Interviewer: The target is a bacterial YARHG domain-containing protein: MKKAAIAALLFLAGATPGLAQSCDEFWYQRNMIYKEAGYCFKTANAIRNFGNAGCKYDDQADVPLSARLRAEIAEIKSLERAMKCAP

The starting antibody Fv, numbered sequentially along each chain, is: VH: QVQLVQSGAEVKKPGSSVKVSCKASGGTLNGYGVSWVRQAPGQGLEYLGWIAPYFNTTKYNEKFKGRVTITADKSTSTAYMELSSLRSEDTAVYYCARGMILIFFEIVDLEYWGQGTMVTVSS VL: DVVMTQSPLSLPVTLGQPASISCRSSQSLLFINGITLLYWFQQRPGQSPRRLIYKGSNLDSGVPDRFSGSGSGTDFTLKISRVEAEDVGVYYCMQSLQGPATFGQGTKLEIK

Predicted complex (target, then binder):
Amino acid sequence: MKKAAIAALLFLAGATPGLAQSCDEFWYQRNMIYKEAGYCFKTANAIRNFGNAGCKYDDQADVPLSARLRAEIAEIKSLERAMKCAP
Amino acid sequence: QVQLVQSGAEVKKPGSSVKVSCKASGGTLNGYGVSWVRQAPGQGLEYLGWIAPYFNTTKYNEKFKGRVTITADKSTSTAYMELSSLRSEDTAVYYCARGMILIFFEIVDLEYWGQGTMVTVSS
Amino acid sequence: DVVMTQSPLSLPVTLGQPASISCRSSQSLLFINGITLLYWFQQRPGQSPRRLIYKGSNLDSGVPDRFSGSGSGTDFTLKISRVEAEDVGVYYCMQSLQGPATFGQGTKLEIK
Repeated sequence: MKKAAIAALLFLAGATPGLAQSCDEFWYQRNMIYKEAGYCFKTANAIRNFGNAGCKYDDQADVPLSARLRAEIAEIKSLERAMKCAP
Repeated sequence: QVQLVQSGAEVKKPGSSVKVSCKASGGTLNGYGVSWVRQAPGQGLEYLGWIAPYFNTTKYNEKFKGRVTITADKSTSTAYMELSSLRSEDTAVYYCARGMILIFFEIVDLEYWGQGTMVTVSS
Repeated sequence: DVVMTQSPLSLPVTLGQPASISCRSSQSLLFINGITLLYWFQQRPGQSPRRLIYKGSNLDSGVPDRFSGSGSGTDFTLKISRVEAEDVGVYYCMQSLQGPATFGQGTKLEIK
């Protein structure tokens, strides 16, 4: 069965265990871009996973992200919306 | 910038095993996939499999009939590929590559590549 | 496995002239949200492959804008608008939609 067909079925059928894991992956990957760019995380979950040692920027808007990295984050968010991940 | 540094060249006899390492520096393997790709002399690229170290998940190309094992050590940011029951046709340069991965969909990307490890299998 | 077919396999080009490499897949590479899981790599002589184009048409960091990727579905093209000496090497397309990821045969670009 094609992965695209599986994605369409998940959209119609709601959450599955594999879908929940995908949302965790998207969250981790998106925040890792911010970690590598020097963002100072605010939530307990993000601090637990990435830490704040050596961070430089308290506001996400101030984080120096290239156009490519901004597009990558936007794509990950688009996938999160398609998979109905929690905000 | 992340750099992937692989272990050195190896000469092996048929029937033995080889284990190649791939260490990330200037970055992490966590949250990414590490893929292994090989290239026989004068030939094209052939995909072996991947590991997502943070999620402890692997997937292998079935062509290798269970001869390939991919592992990772998160504490040292190092991935490993082991190929067993070596044959002369396994002579190749073995590359690791890091990229974004969608585990559920088994979709890989190969953004950064190691320098390659030559493995020669000869009697 | 998805079969990736490149043409030509050998591409001699005069410096300063355009070059075009075709890649065809045995099935559509379209994923959700308009994402196309087609990639282009350059391998210069004696070097590791380097990603040039990701997800159909996105130019990687540090890749000159004389390179471009286009196409959809099953037909894809890598173009170099003005070939330079540093462009010598082998170019591979790769699909990532259906595991295992598979590569085209490679196109060897040479200066004639």

Designer: All structures and outcomes here are computed predictions, with no experiment to confirm them.

Interviewer: What happens with VH F104I?

Designer: It scores level with the starting design, which remains the reference, our best so far. In CDR-H3, Phe104 rests against target Ile6, Leu10 and Gly18, while the smaller isoleucine meets target Ser22 instead. Backbone hydrogen bonds from VH Gly31 to target Gln29 and VH Ile103 to target Glu25 also disappear, at no evident cost.

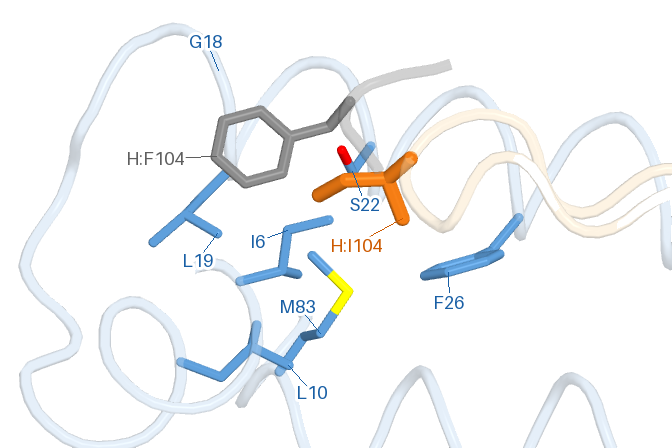
VH F104I, with the old side chain gray, the new one orange and target residues, including Ile6, Leu10 and Ser22, blue. Dashes in these pictures mark polar contacts in a single prediction; the text goes by what most predictions agree on, which may be fewer bonds.

Interviewer: And VL L30G?

Designer: That change is predicted to be harmless, but brings no gain and is not kept. Neither leucine nor glycine at this CDR-L1 position makes a consistent target contact, which may explain the tolerance.

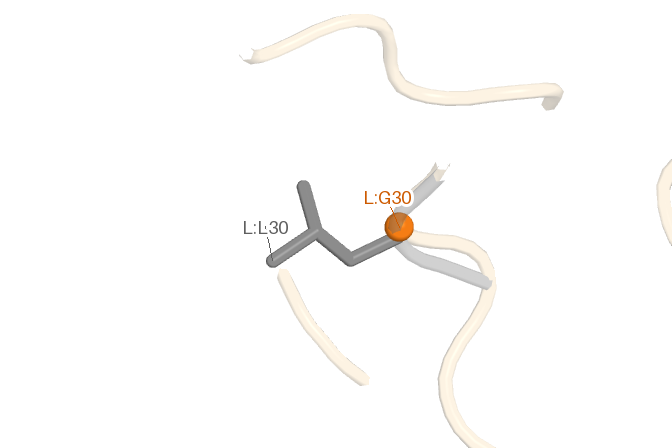
VL L30G, with no target residue near enough to draw.

Interviewer: How does VH M100F fare?

Designer: It scores about the same as the reference. The ring keeps this CDR-H3 position against target Gln29 and also reaches Ile76, while VL Asn33 picks up target Leu79. However, VH Tyr32 leaves target Met32 and VH Ile103 loses its bond to Glu25, so gains and losses may cancel.

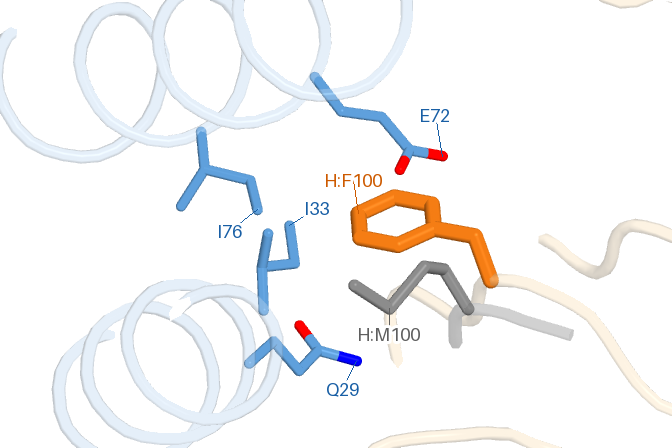
VH M100F beside target Gln29 and Ile76.

Interviewer: What about VH T28E?

Designer: Predicted binding is essentially unchanged. Thr28 in CDR-H1 touches target Met32; glutamate keeps that and adds packing and a backbone hydrogen bond with target Glu36. VH Arg98 also forms a salt bridge to Glu36, while VH Gly31 loses its bond to Gln29. The added contacts bring no net advantage.

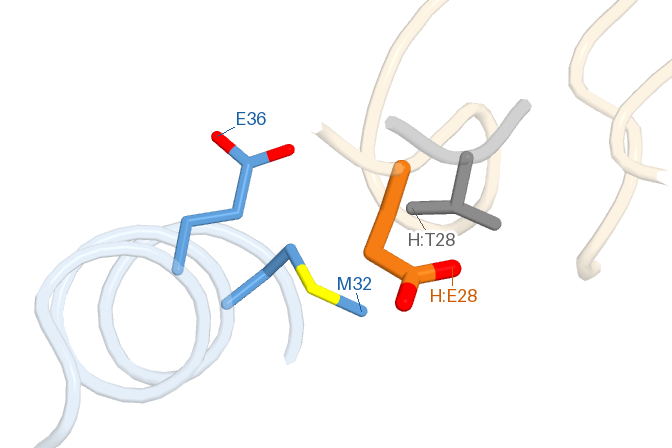
VH T28E beside target Met32 and Glu36.

Interviewer: What does VL I35S do?

Designer: It is predicted to be neutral. Ile35 in CDR-L1 lies against target Glu75 and Leu79. Serine trades that packing for a hydrogen bond to Glu75, and VL Asn33 gains one too, so this spot seems to accept either chemistry. VH Tyr32 and Ile103 again lose their Met32 contact and Glu25 bond, respectively.

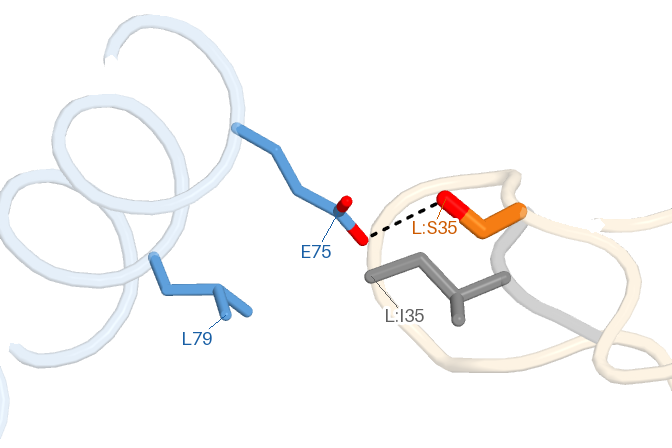
VL I35S beside target Glu75 and Leu79.

Interviewer: And VH M100Q?

Designer: This scores on a par with the reference, still the starting design. Glutamine gives up methionine's packing against target Gln29 and only grazes Glu72, with the same losses at VH Tyr32 and Ile103. Since methionine, phenylalanine and glutamine fare alike, the position appears permissive.

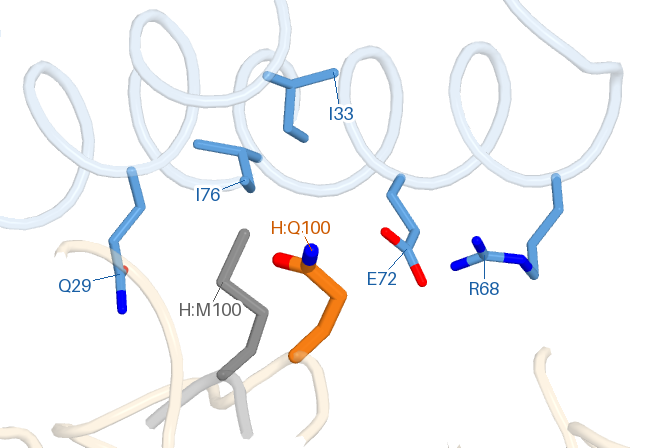
VH M100Q beside target Gln29 and Glu72.

Interviewer: What comes of VH G31N with VL F31I?

Designer: The pair is predicted to impair binding. In the reference, the VH Gly31 backbone bonds to target Gln29, and VL Phe31 in CDR-L1 just brushes target Leu79. The variant cannot be placed reliably on the target, so its contacts offer no explanation, and neither change can be blamed alone.

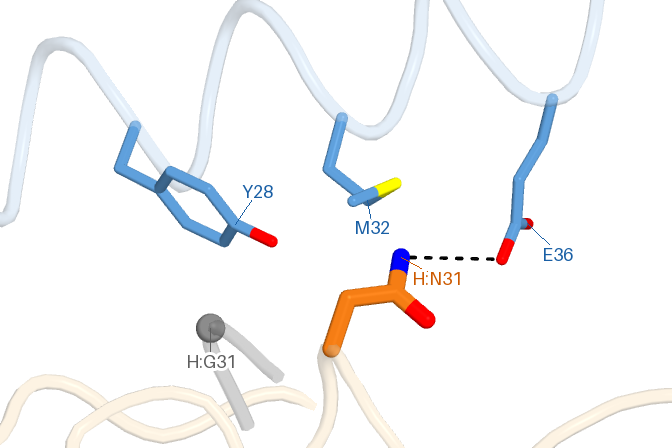
VH G31N beside target Tyr28, Met32 and Glu36.

Interviewer: And VH G31Y with VH T57N?

Designer: Together they are predicted to improve binding, and both enter the new reference. Where glycine offers a backbone bond to target Gln29, tyrosine lays a broad ring from CDR-H1 against target Tyr28 and Met32, while VH Asn30 loses touch with Tyr28. Position 57 in CDR-H2 has no stable target contact either way. The ring is the likelier contributor, though this variant does not separate the two.

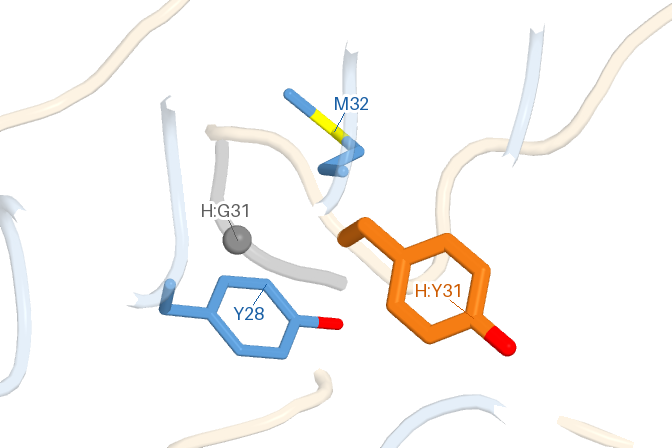
VH G31Y beside target Tyr28 and Met32.

Interviewer: How about VH Y32V with VL Q98E?

Designer: That variant scores below the reference. Tyr32 in CDR-H1 packs against target Met32 and Glu36 and hydrogen-bonds to the latter; valine, short and nonpolar, does neither. In CDR-L3, Gln98 contacts target Lys2, whereas glutamate only skims Lys3. VH Tyr54 also loses its hydrogen bond to target Asn49. Any of these losses could contribute.

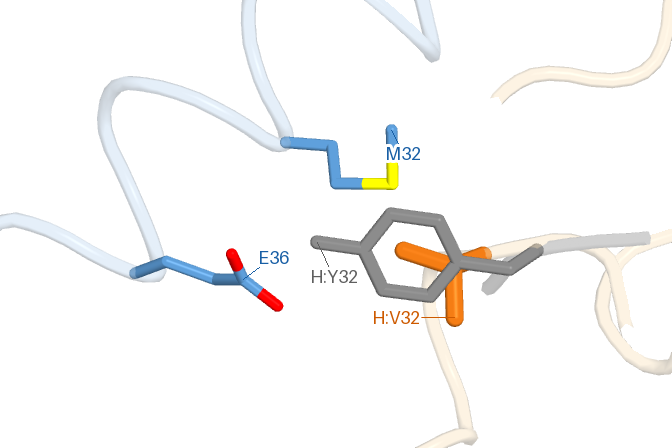
VH Y32V beside target Met32 and Glu36.

Interviewer: What is the effect of VH F105W?

Designer: It is predicted to be harmless, without displacing the reference. Phe105 in CDR-H3 touches target Ala7 and Met83; tryptophan keeps Met83 and swaps Ala7 for Lys3 and Ile6. Target Lys3 gains a bond to the VL Leu97 backbone but loses contact with VH Glu106. There seems to be room for either ring.

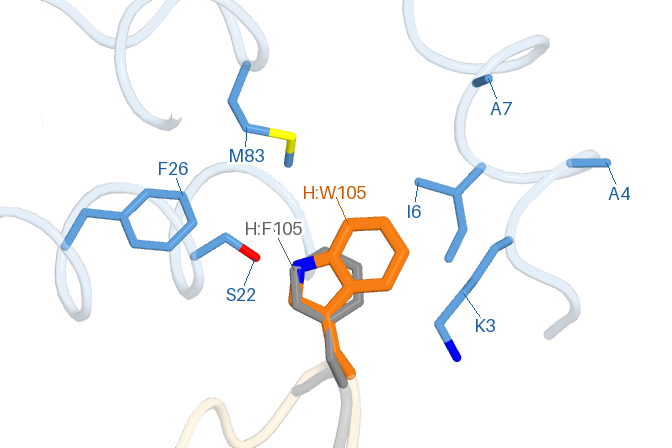
VH F105W beside target Lys3, Ile6, Ala7 and Met83.

Interviewer: And VH I101P?

Designer: Proline is predicted to diminish binding. The backbone hydrogen bond to target Gln29 survives, so the contacts do not explain the drop. Proline restricts backbone geometry and may strain CDR-H3.

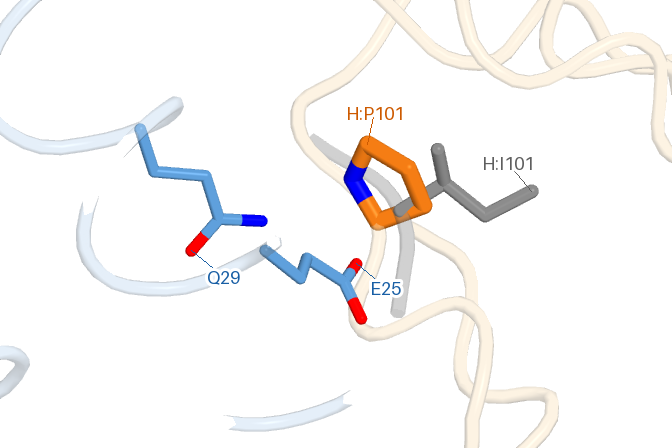
VH I101P beside target Glu25 and Gln29.

Interviewer: What about VH Y31A?

Designer: Alanine scores below the reference, so tyrosine stays. Both touch target Tyr28 and Met32, but a methyl group covers much less surface than an aromatic ring. With VH Asn57 held constant, this supports a contribution from Tyr31 itself.

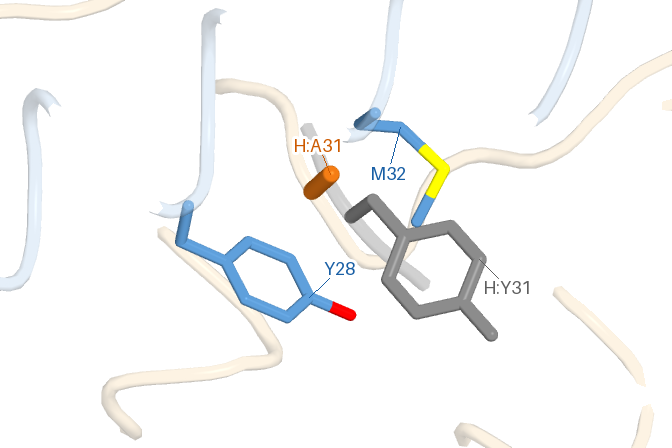
VH Y31A beside target Tyr28 and Met32.

Interviewer: How do VH Y32R and VH F105L fare together?

Designer: They are predicted to be harmful. Arg32 abandons tyrosine's contacts with target Met32 and Glu36 for a salt bridge to Glu72, and Leu105 meets target Phe26 instead of Ala7 and Met83. The antibody shifts: VH Asn30, Tyr54 and Phe104 gain contacts with target Glu36, Met32 and Gln21, respectively, while VH Tyr31, Tyr54 and Met100 lose theirs with target Tyr28, Asn49 and Gln29. The cost cannot be assigned to either change alone.

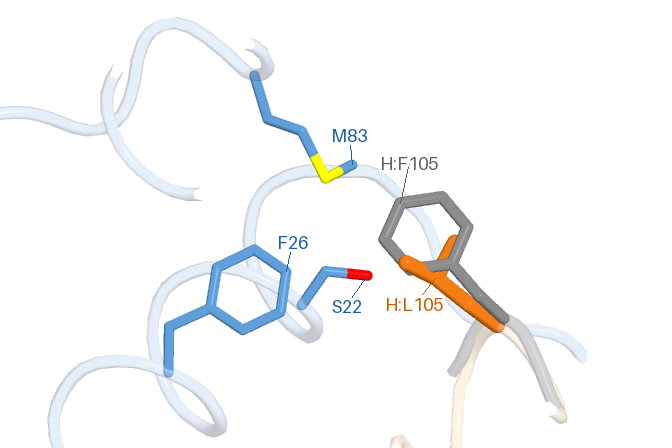
VH F105L beside target Ser22, Phe26 and Met83, with the old binder overlaid on the new pose.

Interviewer: What does VH Y54H do?

Designer: It is predicted to boost binding and joins the reference. Like tyrosine, histidine at this CDR-H2 position sits against target Tyr28 and hydrogen-bonds to Asn49. Elsewhere, VH Phe104 gains target Gln21. The smaller polar ring may let the loops settle better, but the local contacts reveal no clear reason.

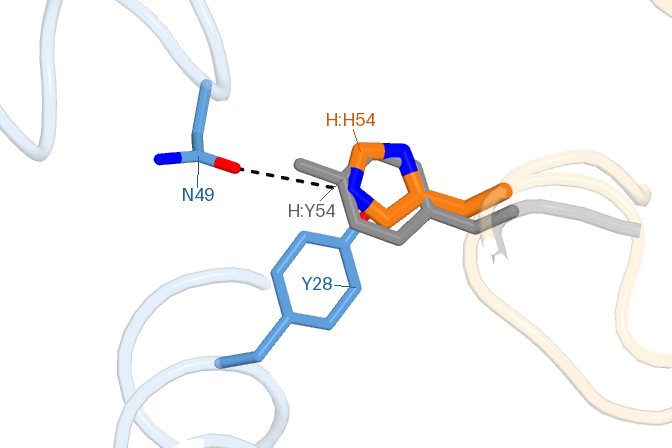
VH Y54H beside target Tyr28 and Asn49.

Interviewer: And its neighbour, with VH F55M?

Designer: This variant scores above the reference and replaces it. Phe55 touches target Tyr28, whereas methionine has no lasting target contact, and VH His54 loses its bond to Asn49. Those losses do not explain a gain. A flexible side chain might ease crowding near Tyr28, but that is conjecture.

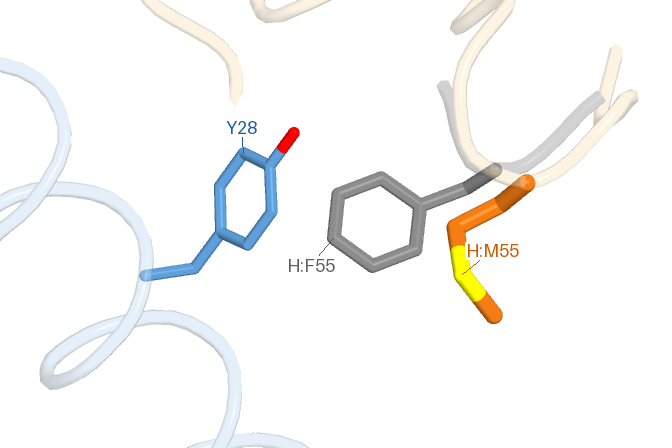
VH F55M beside target Tyr28.

Interviewer: What happens with VL F31M?

Designer: It scores far below the reference. Phe31 has no persistent target contact at this stage, while methionine reaches target Leu79 and the antibody shifts. VL Ile32 loses Leu79, VH Glu106 loses its packing with target Lys3, VH Phe105 trades target Ala7 for Phe26 and Met83, and VH Met100 gains target Glu72. The ring may support the loops from within, which would also fit the poorer variant containing VL F31I.

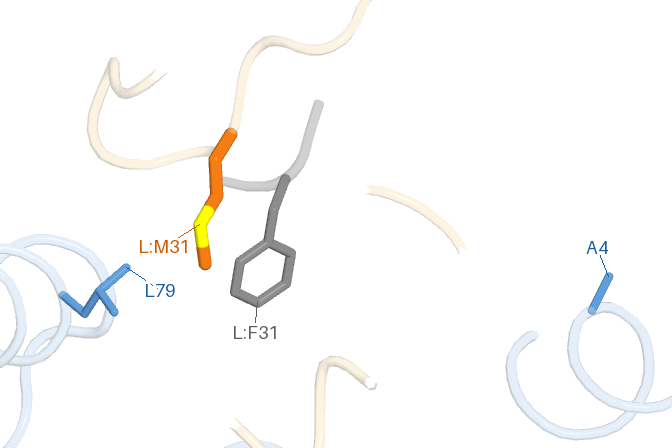
VL F31M beside target Ala4 and Leu79.

Interviewer: Which design is best overall?

Designer: The one carrying VH G31Y, T57N, Y54H and F55M, with VL unchanged. It scores far above the start, with moderate confidence in its predicted interface: VH: QVQLVQSGAEVKKPGSSVKVSCKASGGTLNYYGVSWVRQAPGQGLEYLGWIAPHMNNTKYNEKFKGRVTITADKSTSTAYMELSSLRSEDTAVYYCARGMILIFFEIVDLEYWGQGTMVTVSS VL: DVVMTQSPLSLPVTLGQPASISCRSSQSLLFINGITLLYWFQQRPGQSPRRLIYKGSNLDSGVPDRFSGSGSGTDFTLKISRVEAEDVGVYYCMQSLQGPATFGQGTKLEIK

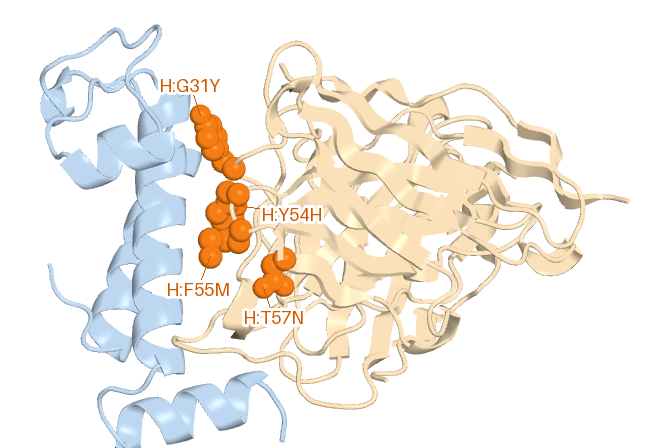
The final complex, with the target pale blue, the binder pale orange and side chains that differ from the start as orange spheres.

Interviewer: What does this target want from a binder?

Designer: The predictions favor a large aromatic side chain at VH 31, where the final tyrosine covers target Tyr28, Met32, Lys35 and Phe50. They also favor keeping VH Tyr32 against target Met32 and Glu36, although its replacements come only in paired changes. Nearby, histidine at VH 54 and methionine at VH 55 are preferred to the original, bulkier rings.

In the modelled CDR-H3, the backbones of Ile101, Ile103 and Phe104 bond to target Gln29 or Glu25, while Leu102, Phe104 and Phe105 supply hydrophobic packing. Salt bridges join VH Glu106 to target Lys3, VH Glu111 to target Arg68 and VL Lys55 to target Glu75, and VL Asn33 bonds to target Ser78, though no variant changes these charged or polar residues directly.

VH 28, 100 and 104 and VL 30 and 35 tolerate the changes tried, and VH 105 accepts tryptophan. The predictions argue against alanine at VH 31, proline at VH 101 and especially methionine in place of VL Phe31, a residue that seems to matter despite scarcely meeting the target.